The target is META domain-containing protein, from Alphaproteobacteria; the binder is a designed miniprotein.

Target sequence: MAALCCAGALIAGACASTAPENALAGTQWRVATLGANTYTEQGPTIEFAGDRVVGSGGCNRFFGGYRTEGEAVSFSEIGSTEMACEPQIMQSETAFFQALAASRTFRRLGDTLILGDANGGTIVLRPA

Starting binder sequence: SNNLSAYPAAGGFRLRPGQASPRFRRFVRERQRDFDRFERDVRRRFAGRSPEYIRRRLERRADRLLDEVVENIPSEEERRQ

Co-folded model of the target and the binder:
Amino acid sequence: MAALCCAGALIAGACASTAPENALAGTQWRVATLGANTYTEQGPTIEFAGDRVVGSGGCNRFFGGYRTEGEAVSFSEIGSTEMACEPQIMQSETAFFQALAASRTFRRLGDTLILGDANGGTIVLRPA
Amino acid sequence: SNNLSAYPAAGGFRLRPGQASPRFRRFVRERQRDFDRFERDVRRRFAGRSPEYIRRRLERRADRLLDEVVENIPSEEERRQ
Repeated sequence: MAALCCAGALIAGACASTAPENALAGTQWRVATLGANTYTEQGPTIEFAGDRVVGSGGCNRFFGGYRTEGEAVSFSEIGSTEMACEPQIMQSETAFFQALAASRTFRRLGDTLILGDANGGTIVLRPA
Repeated sequence: SNNLSAYPAAGGFRLRPGQASPRFRRFVRERQRDFDRFERDVRRRFAGRSPEYIRRRLERRADRLLDEVVENIPSEEERRQ
């Protein structure tokens, strides 16, 4: 009975192939680390809602579009509220928005999301 | 006092469209004008109420407006064009 391991392969393949068009849709994250910086308090947040993102950069709420293809990701149409907060918070938020816009890859490792840019810069996120 | 509010006590509520298509930037600017009119009306109509009352009304409108902006972000299909 060298059997048709097709059932096992079908189960694994079929279930995986019916995942959402992208692996990020419907997920919510909080930034733990931006490059070498680790947030000691609540960091920025990102919610992937359909083909859109929303969240907080620390001071301002932001919104935008995103697209995935395989492990590639790109962000577009990014805007935000324009509140003024303490200078250090504003600098941190600006760095986050720049890093988010520069992201080109994503990878999920357990309950961690890692966004990477073309130069090895990373954003490390945990479930929100 | 440390409160995480979409509407700062000392400043106004403003939207920055970022790098976006001209169409979406125009949409965001129109929503900003709508908010500015609403804010003027609220401040006039409720001038006798507490600053907190006025702030809460402005916050609720700003939050709804932000939701509207999100709903109008060009879809992935539209962005490919």

Every structure and every binding effect described here is computed rather than measured, so even the plausible ones remain predictions.

## Design 1: R14E, L15Y, R16E, Q19R

Binding to the target is assessed for the design with R14E, L15Y, R16E and Q19R together; it is predicted to bind far more weakly than the starting design, which stays the best so far. These binder residues lie on and just before the first strand, which runs alongside a strand of the target. In the starting design, R14 and R16 form backbone hydrogen bonds with the target's E82 and S80, and both side chains rest against E82. L15 covers the target's T81, and Q19 sits near E77 and I78. With the substitutions, the model finds no placement it can trust, so the new contacts cannot be read. One likely problem is charge: R14E and R16E replace two positive side chains with negative ones beside the negative E82. The four changes come together, so their shares cannot be separated.

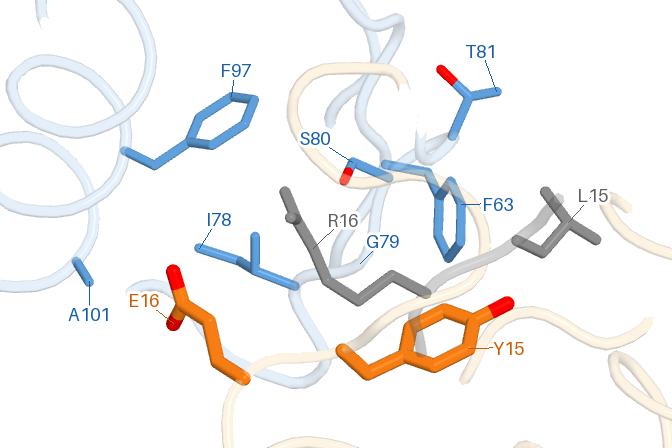
Close-up of R16E and L15Y laid onto the earlier design's pose, with the old side chains in gray, the new ones in orange and target residues F63, I78, G79, S80, T81, F97 and A101 in blue. In every panel, a dashed line is a polar contact in that particular model; the text counts only contacts that most of the models share.

## Design 2: A9F, F13M, G18F, F24G

Predicted binding by the design with A9F, F13M, G18F and F24G trails that of the best design so far by a wide margin, and none of the four is kept. In the starting design, A9 sits in the N-terminal loop without a steady partner on the target. F13, in the same loop, lies against the target's T81, and G18, on the strand, runs close to I78 and G79. F24, at the start of the first helix, covers the target's F63. The modelled complex is again too uncertain to show what replaces these contacts. F24G probably hurts, since glycine has no side chain to offer the aromatic F63, but the other three changes could contribute as well.

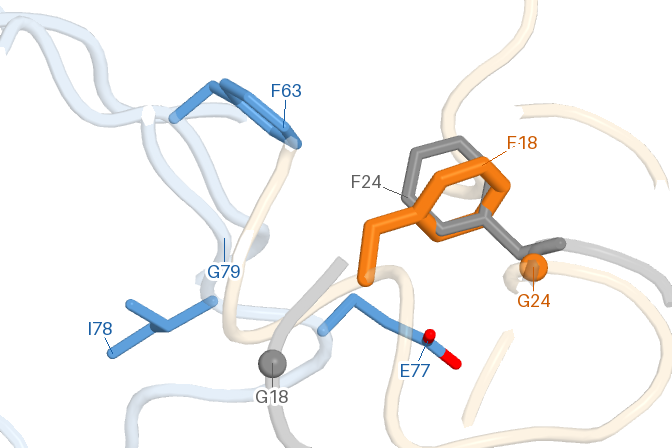
Close-up of G18F and F24G laid onto the earlier design's pose, with target residues F63, E77, I78 and G79.

## Design 3: E71D

Adding E71D to the binder should make binding no different, to within what the prediction can resolve, and the starting design remains the best so far. E71 is on the second helix, where its backbone forms a hydrogen bond to the target's R52. D71 makes the same backbone bond, and the neighboring binder residue V70 now also rests against R52. The substitution keeps the negative charge and shortens the side chain, which probably explains why so little changes.

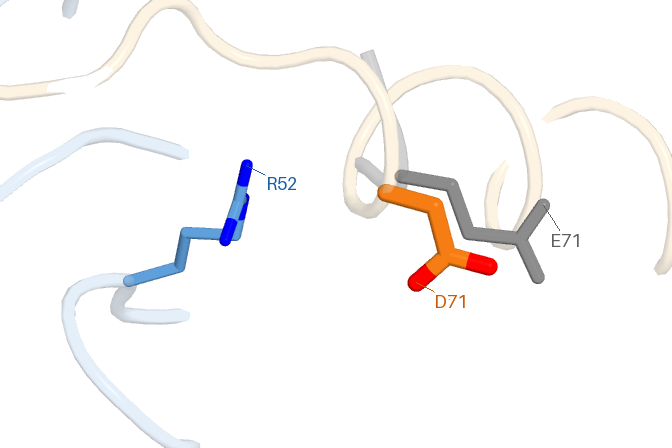
Close-up of E71D, with target residue R52.

## Design 4: V70D

Binding to the target is assessed for the V70D design; it is predicted to bind far more weakly than the best design so far, and the substitution is dropped. V70 is one residue before E71 on the second helix. Its backbone forms a hydrogen bond to the target's R52, while its side chain lies against V54 and F63. With aspartate here, the model no longer settles on a dependable complex. This is a single change, so the loss belongs to it. The likely reason is that a charged side chain is a poor match for the nonpolar surface of V54 and F63.

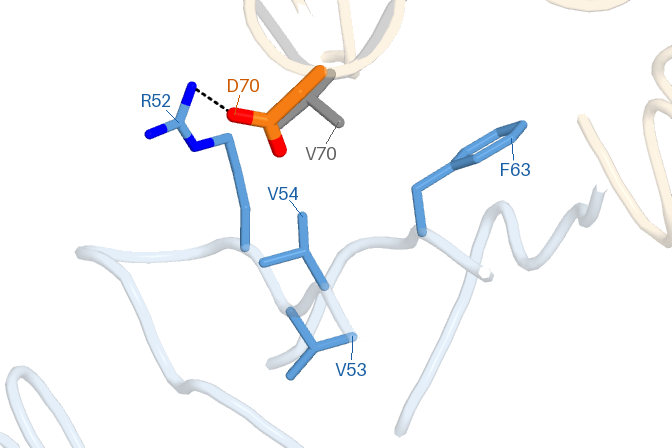
Close-up of V70D, with target residues R52, V53, V54 and F63.

## Design 5: R14L, F24L, E71N, R80K

Predicted binding by the design with R14L, F24L, E71N and R80K trails that of the best design so far, and the starting design is kept. Before the change, R14 forms a backbone hydrogen bond with the target's E82 and lies against it, F24 covers F63, and the backbone of E71 bonds to R52. R80, on the third helix, sits close to the target's R67, positive beside positive. R80K keeps that charge, whereas R14L gives up one that is opposite to E82's. The new interface is not modelled reliably enough to inspect, and nothing here shows which of the four changes is responsible.

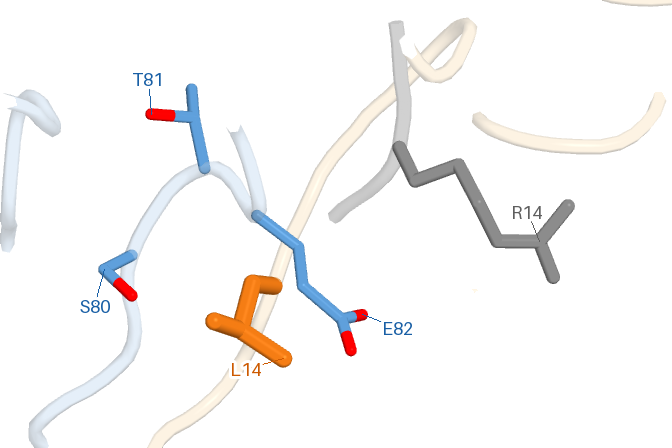
Close-up of R14L laid onto the earlier design's pose, with target residues S80, T81 and E82.

## Design 6: F24V

Adding F24V to the binder should make binding weaker, and the best design so far keeps its phenylalanine. F24 opens the first helix and covers the target's F63 with an aromatic ring. No trustworthy pose emerges for V24, so its contacts are unknown. Valine is nonpolar too, but it is smaller and has no ring, so it probably covers less of F63. Because F24V is tested alone, the predicted loss can be assigned to this position.

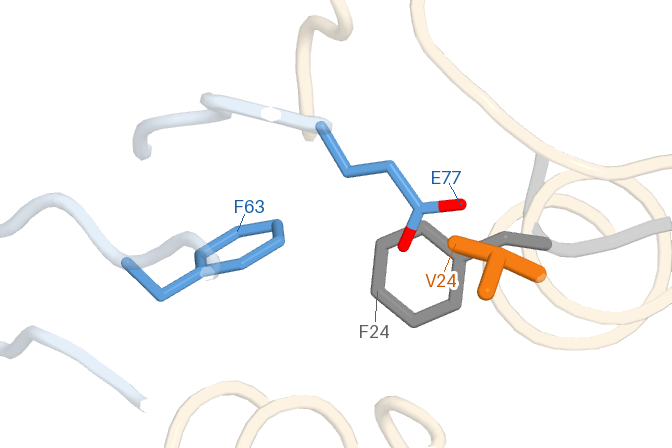
Close-up of F24V, with target residues F63 and E77.

## Design 7: R80E

Binding to the target is assessed for the R80E design; it is predicted to bind about as strongly as the best design so far, so the starting design stays in place. R80 is on the third helix, near the target's R67, where two positive charges face each other. E80 removes that clash of charge but finds no steady partner of its own. The binder also settles differently along the target strand: G12 now forms the backbone hydrogen bond with E82, R14 forms one with S80, and L15 moves from T81 to F63. P8 loses its contact with the target's M83. With so much moving at once, the contacts do not show what the change of charge is worth by itself.

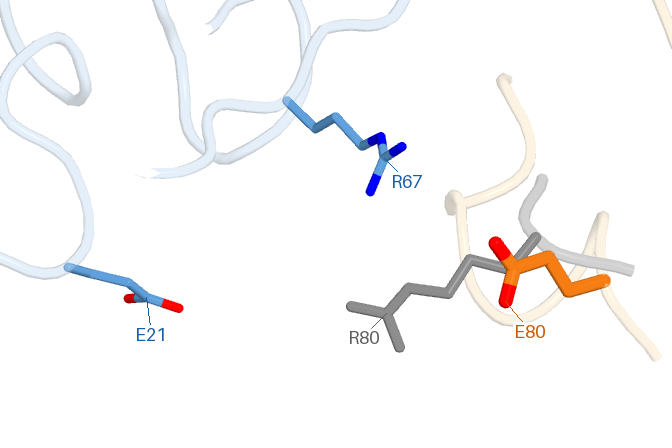
Close-up of R80E, with target residues E21 and R67.

## Design 8: P17L, F24L

Predicted binding by the design with P17L and F24L surpasses that of the best design so far by a large margin, and both substitutions are carried forward. P17 is in the middle of the binder's first strand and makes only slight contact with the target's E77, I78 and G79. L17 instead covers F63. At the start of the first helix, L24 leaves F63 and rests against E77. Nearby, G18 gains a backbone hydrogen bond with I78, S21 gains one to E77, and V70 reaches R52, while A20 loses its contact with E77. A plausible reason for the gain is the nonpolar leucine now placed on F63. The two changes are made together, though, so neither can claim the improvement alone.

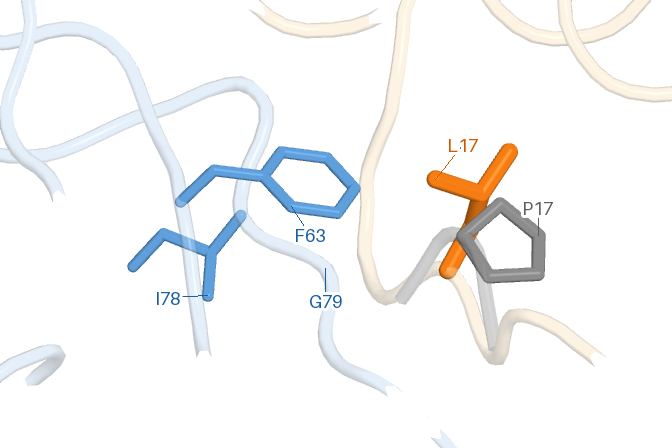
Close-up of P17L, with target residues F63, I78 and G79.

## Design 9: N2S, I73V, S75R, E76D

Adding N2S, I73V, S75R and E76D to the binder should make binding much weaker, and all four are left out. I73, in the loop before the third helix, forms a backbone hydrogen bond to the target's R52 and covers R52, F63, G64 and E77. V73 keeps the bond but reaches only R52 and F63. E76, at the start of the third helix, has a salt bridge with the target's R67; D76 loses it while keeping its backbone hydrogen bond to D51. S2 gives up a faint contact with Q42, and R75 stays at the edge of D51 and R52, as S75 did. Elsewhere, S21 loses its hydrogen bond to E77 and V70 its contact with R52. Most of the interface survives, so these losses do not fully explain so large a predicted drop.

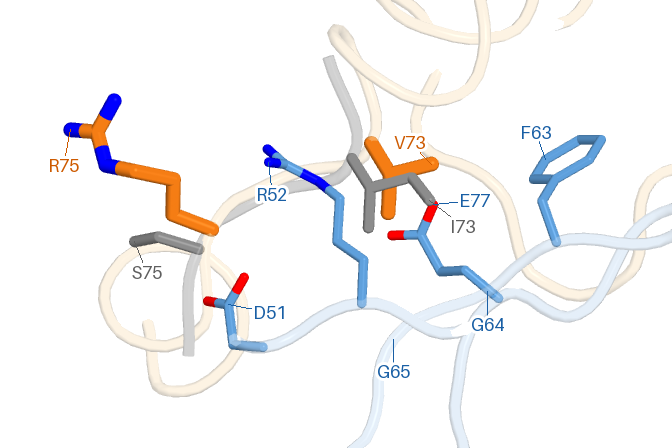
Close-up of I73V and S75R, with target residues D51, R52, F63, G64, G65 and E77.

## Design 10: N3V, R16A, L24R, P74L

Binding to the target is assessed for the design with N3V, R16A, L24R and P74L; it is predicted to bind far more weakly than the best design so far, which is unchanged. N3, near the binder's N-terminus, has no steady partner beforehand. R16 forms a backbone hydrogen bond with the target's S80 and lays its side chain against E82. L24 and P74 both rest on E77. The variant's pose is too unsure to show any replacements. R16A removes a positive charge from beside the negative E82, which may matter, but the group cannot be untangled.

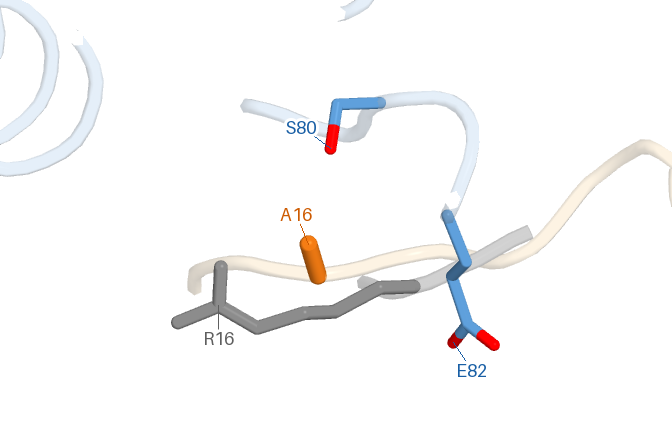
Close-up of R16A, with target residues S80 and E82.

## Design 11: G18F

Predicted binding by the G18F design surpasses that of the best design so far, and F18 is carried forward with L17 and L24. G18 is on the first strand, bonded through its backbone to the target's I78. F18 keeps that bond and adds a side chain that covers I78, F97 and A101. L15 also reaches F63, and R79 reaches E77. In exchange, R14 loses its backbone hydrogen bond with E82, V70 its contact with R52, and E76 its contact with D51. The gain probably comes from filling a nonpolar area that glycine, without a side chain, leaves uncovered.

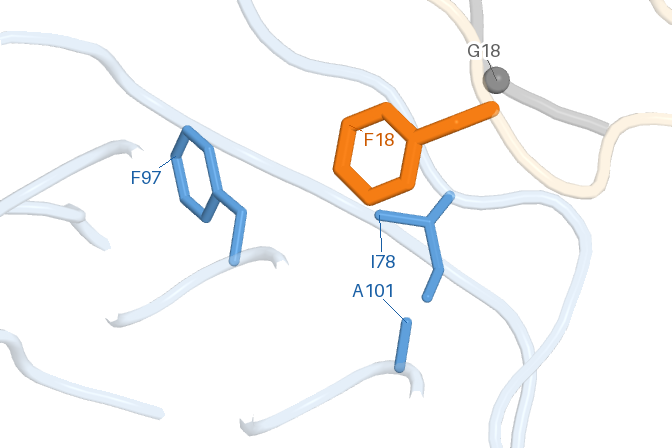
Close-up of G18F, with target residues I78, F97 and A101.

## Design 12: F46A

Adding F46A to the binder should make binding no different, and the best design so far keeps F46. This residue is on the first helix and has no steady contact with the target, either as phenylalanine or as alanine. The only contact lost is at N3, which no longer touches the target's C59. A position away from the interface would be expected to have little direct effect on binding.

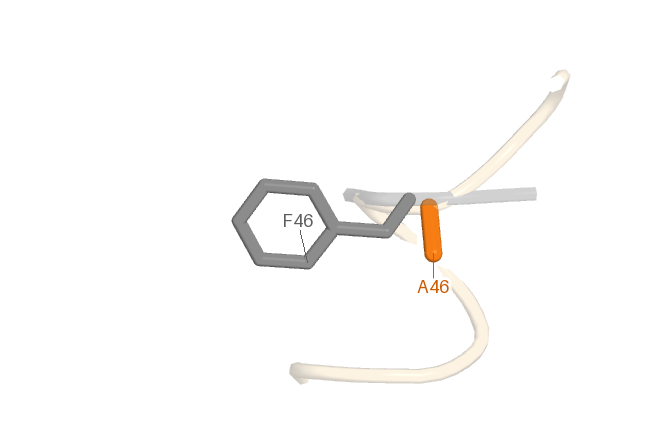
Close-up of F46A, with the old binder laid onto the new pose and no target residue near enough to be drawn.

## Design 13: S5E, L15M, R16E, D63N

Binding to the target is assessed for the design with S5E, L15M, R16E and D63N; it is predicted to bind far more weakly than the best design so far, and none of the four is kept. In this case the model does give a readable interface. E5 now lies against the target's M83, M15 keeps F63 but trades T81 for S80, and N63 stays near R61 much as D63 did. E16 keeps the backbone hydrogen bond with S80 but loses the bond R16 makes to T94, and it sits beside E82 with the same negative charge. That repulsion is a likely part of the loss, although the other three changes cannot be excluded.

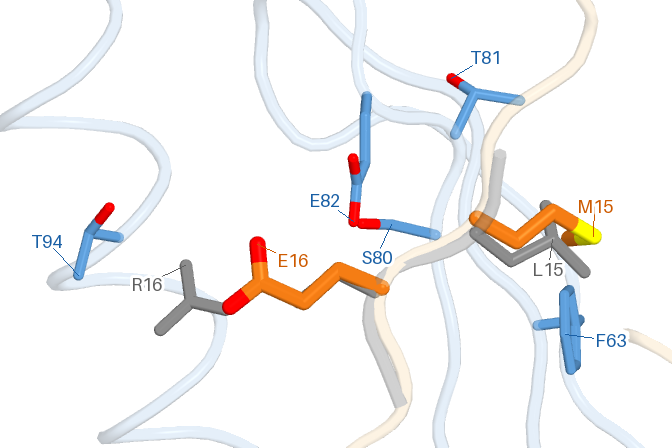
Close-up of R16E and L15M, with target residues F63, S80, T81, E82 and T94.

## Design 14: L66Q

Predicted binding by the L66Q design trails that of the best design so far, so L66 stays. It is on the second helix, with its side chain against the target's R61 and F63. Q66 still touches F63 but loses R61. R14 and Q19 gain backbone hydrogen bonds with E82 and I78, and N3 loses C59. Those added bonds do not rescue the prediction, probably because polar glutamine suits the aromatic F63 less well than leucine does.

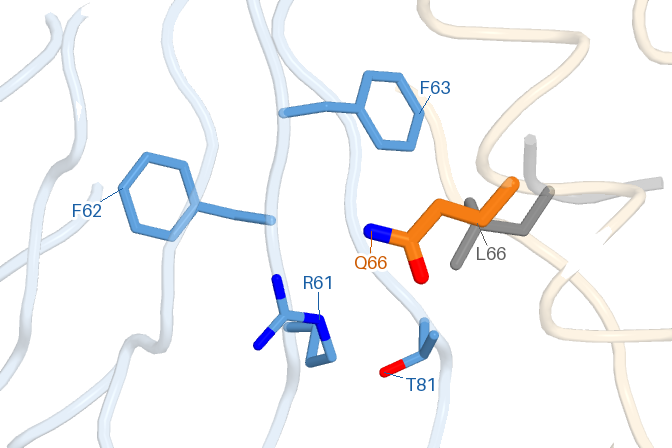
Close-up of L66Q, with target residues R61, F62, F63 and T81.

## Design 15: E76A

Adding E76A to the binder should make binding no different, and the best design so far is unchanged. E76, at the start of the third helix, forms a salt bridge with the target's R67. A76 cannot, and keeps only a faint contact there. Since nothing else changes, that single salt bridge seems to add little to predicted binding.

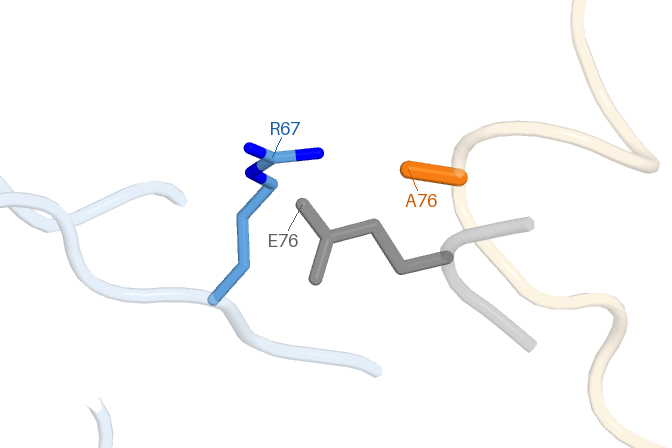
Close-up of E76A, with target residue R67.

## Design 16: L24F, F46A

Binding to the target is assessed for the design with L24F and F46A; it is predicted to bind about as strongly as the best design so far, and neither substitution is adopted. L24 rests on the target's E77, while F24 covers both E77 and F63. Position 46 has no steady target contact with either residue. R14 and Q19 gain backbone hydrogen bonds with E82 and I78, and the Q19 side chain bonds to the backbone of F75. N3 loses C59, and L15 loses F63. Position 24 seems to accept either large nonpolar side chain, perhaps because F24 covers F63 where L15 gives it up.

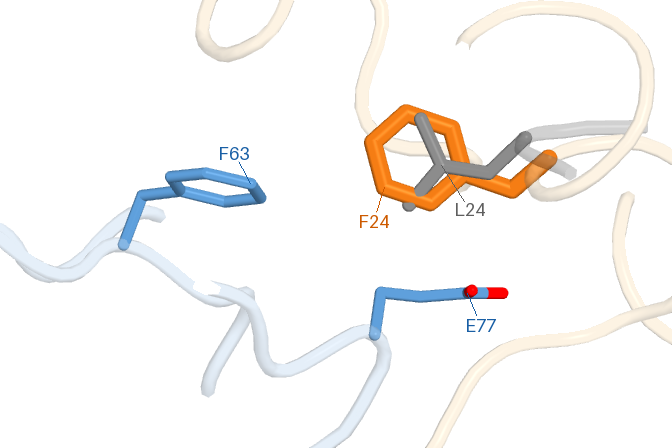
Close-up of L24F, with target residues F63 and E77.

## Design 17: A9L, F18L, L24F, F35Y

Predicted binding by the design with A9L, F18L, L24F and F35Y surpasses that of the best design so far, and all four are carried forward. A9 has no steady partner beforehand; L9 forms a backbone hydrogen bond with the target's E82 and covers E82 and A84. L18 keeps the backbone bond with I78 and the contacts with I78 and F97, giving up only A101. F24 covers F63 and E77, and Y35, on the first helix, stays clear of the target as F35 did. Y7 now bonds through its backbone to A84 and lies against it, and F13 returns to T81. N3 loses C59, and L15 loses F63. The new contacts around the N-terminal loop may account for much of the gain, but the four changes are not tested separately.

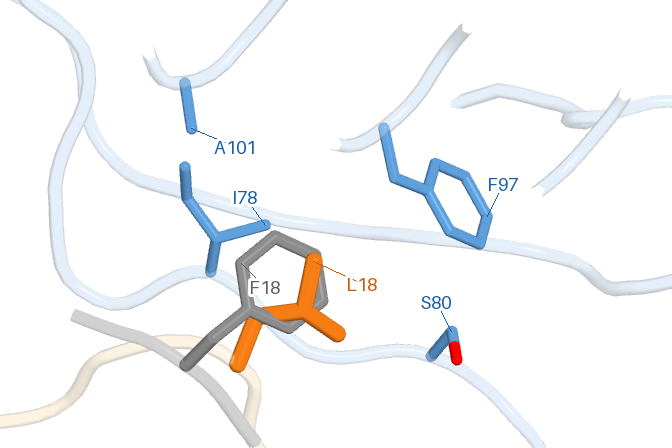
Close-up of F18L, with target residues I78, S80, F97 and A101.

## Design 18: Y7Q

Adding Y7Q to the binder should make binding no different, and the best design so far keeps Y7. This loop residue forms a backbone hydrogen bond with the target's A84 and lays its ring against it. Q7 keeps the bond and loses the side-chain contact. The unchanged prediction suggests that the ring matters little here, since the backbone bond is there with either residue.

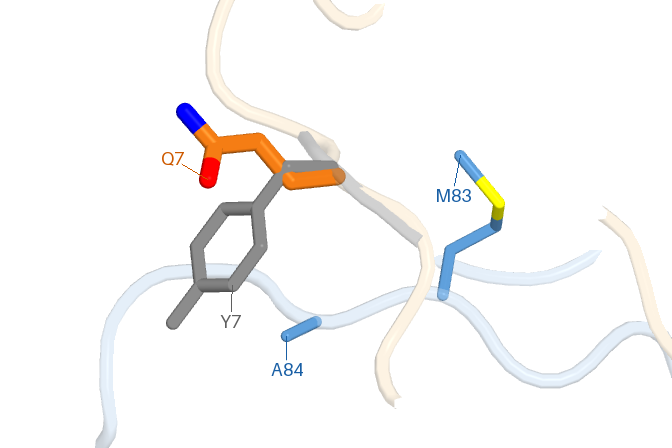
Close-up of Y7Q, with target residues M83 and A84.

## The best design overall

The best design overall is the one that gains A9L, F18L, L24F and F35Y. Relative to the starting binder it carries A9L, P17L, G18L and F35Y, with position 24 back to phenylalanine, and it is predicted to bind far more strongly than that start.

Final binder sequence: SNNLSAYPLAGGFRLRLLQASPRFRRFVRERQRDYDRFERDVRRRFAGRSPEYIRRRLERRADRLLDEVVENIPSEEERRQ

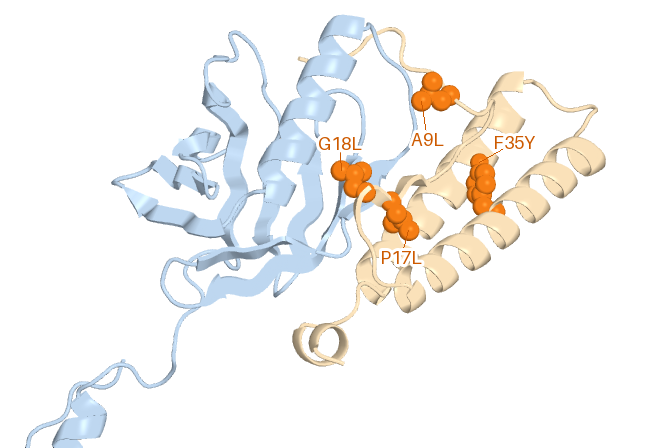
The whole final complex, with the target in pale blue, the binder in pale orange and the side chains that differ from the start shown as orange spheres.

## What this target wants from a binder

The predictions favor a binder that covers the target's F63 with nonpolar side chains from several directions. In the final design L17, F24, L66, V69, V70 and I73 all touch it. The clearest evidence is at positions 70, 66 and 24, where single changes to aspartate, glutamine and valine each weaken predicted binding. Position 24 works with phenylalanine or leucine. Leucine at position 17 also looks favorable, though it is only introduced together with F24L.

The binder's first strand should keep its backbone hydrogen bonds with the target strand around I78 and S80, and position 18 should carry a large nonpolar side chain toward I78 and F97. Phenylalanine there improves on glycine when tested alone; leucine also serves, within a group that improves. Beside the target's E82, a positive residue at position 16 is the safer choice. Glutamate appears there in two designs that fare far worse and alanine in one, always with other changes. Leucine at position 9 is promising on similar terms, since it arrives in a successful group, whereas phenylalanine there belongs to an unsuccessful one.

Other positions are more forgiving. E71D, R80E, E76A and Y7Q each leave predicted binding about the same, as does F46A away from the interface. They leave room to adjust other properties of the binder, but offer little sign of stronger binding. What the predictions most advise against is placing charge or polarity against F63, shrinking the side chains that cover it, or setting negative charge beside E82.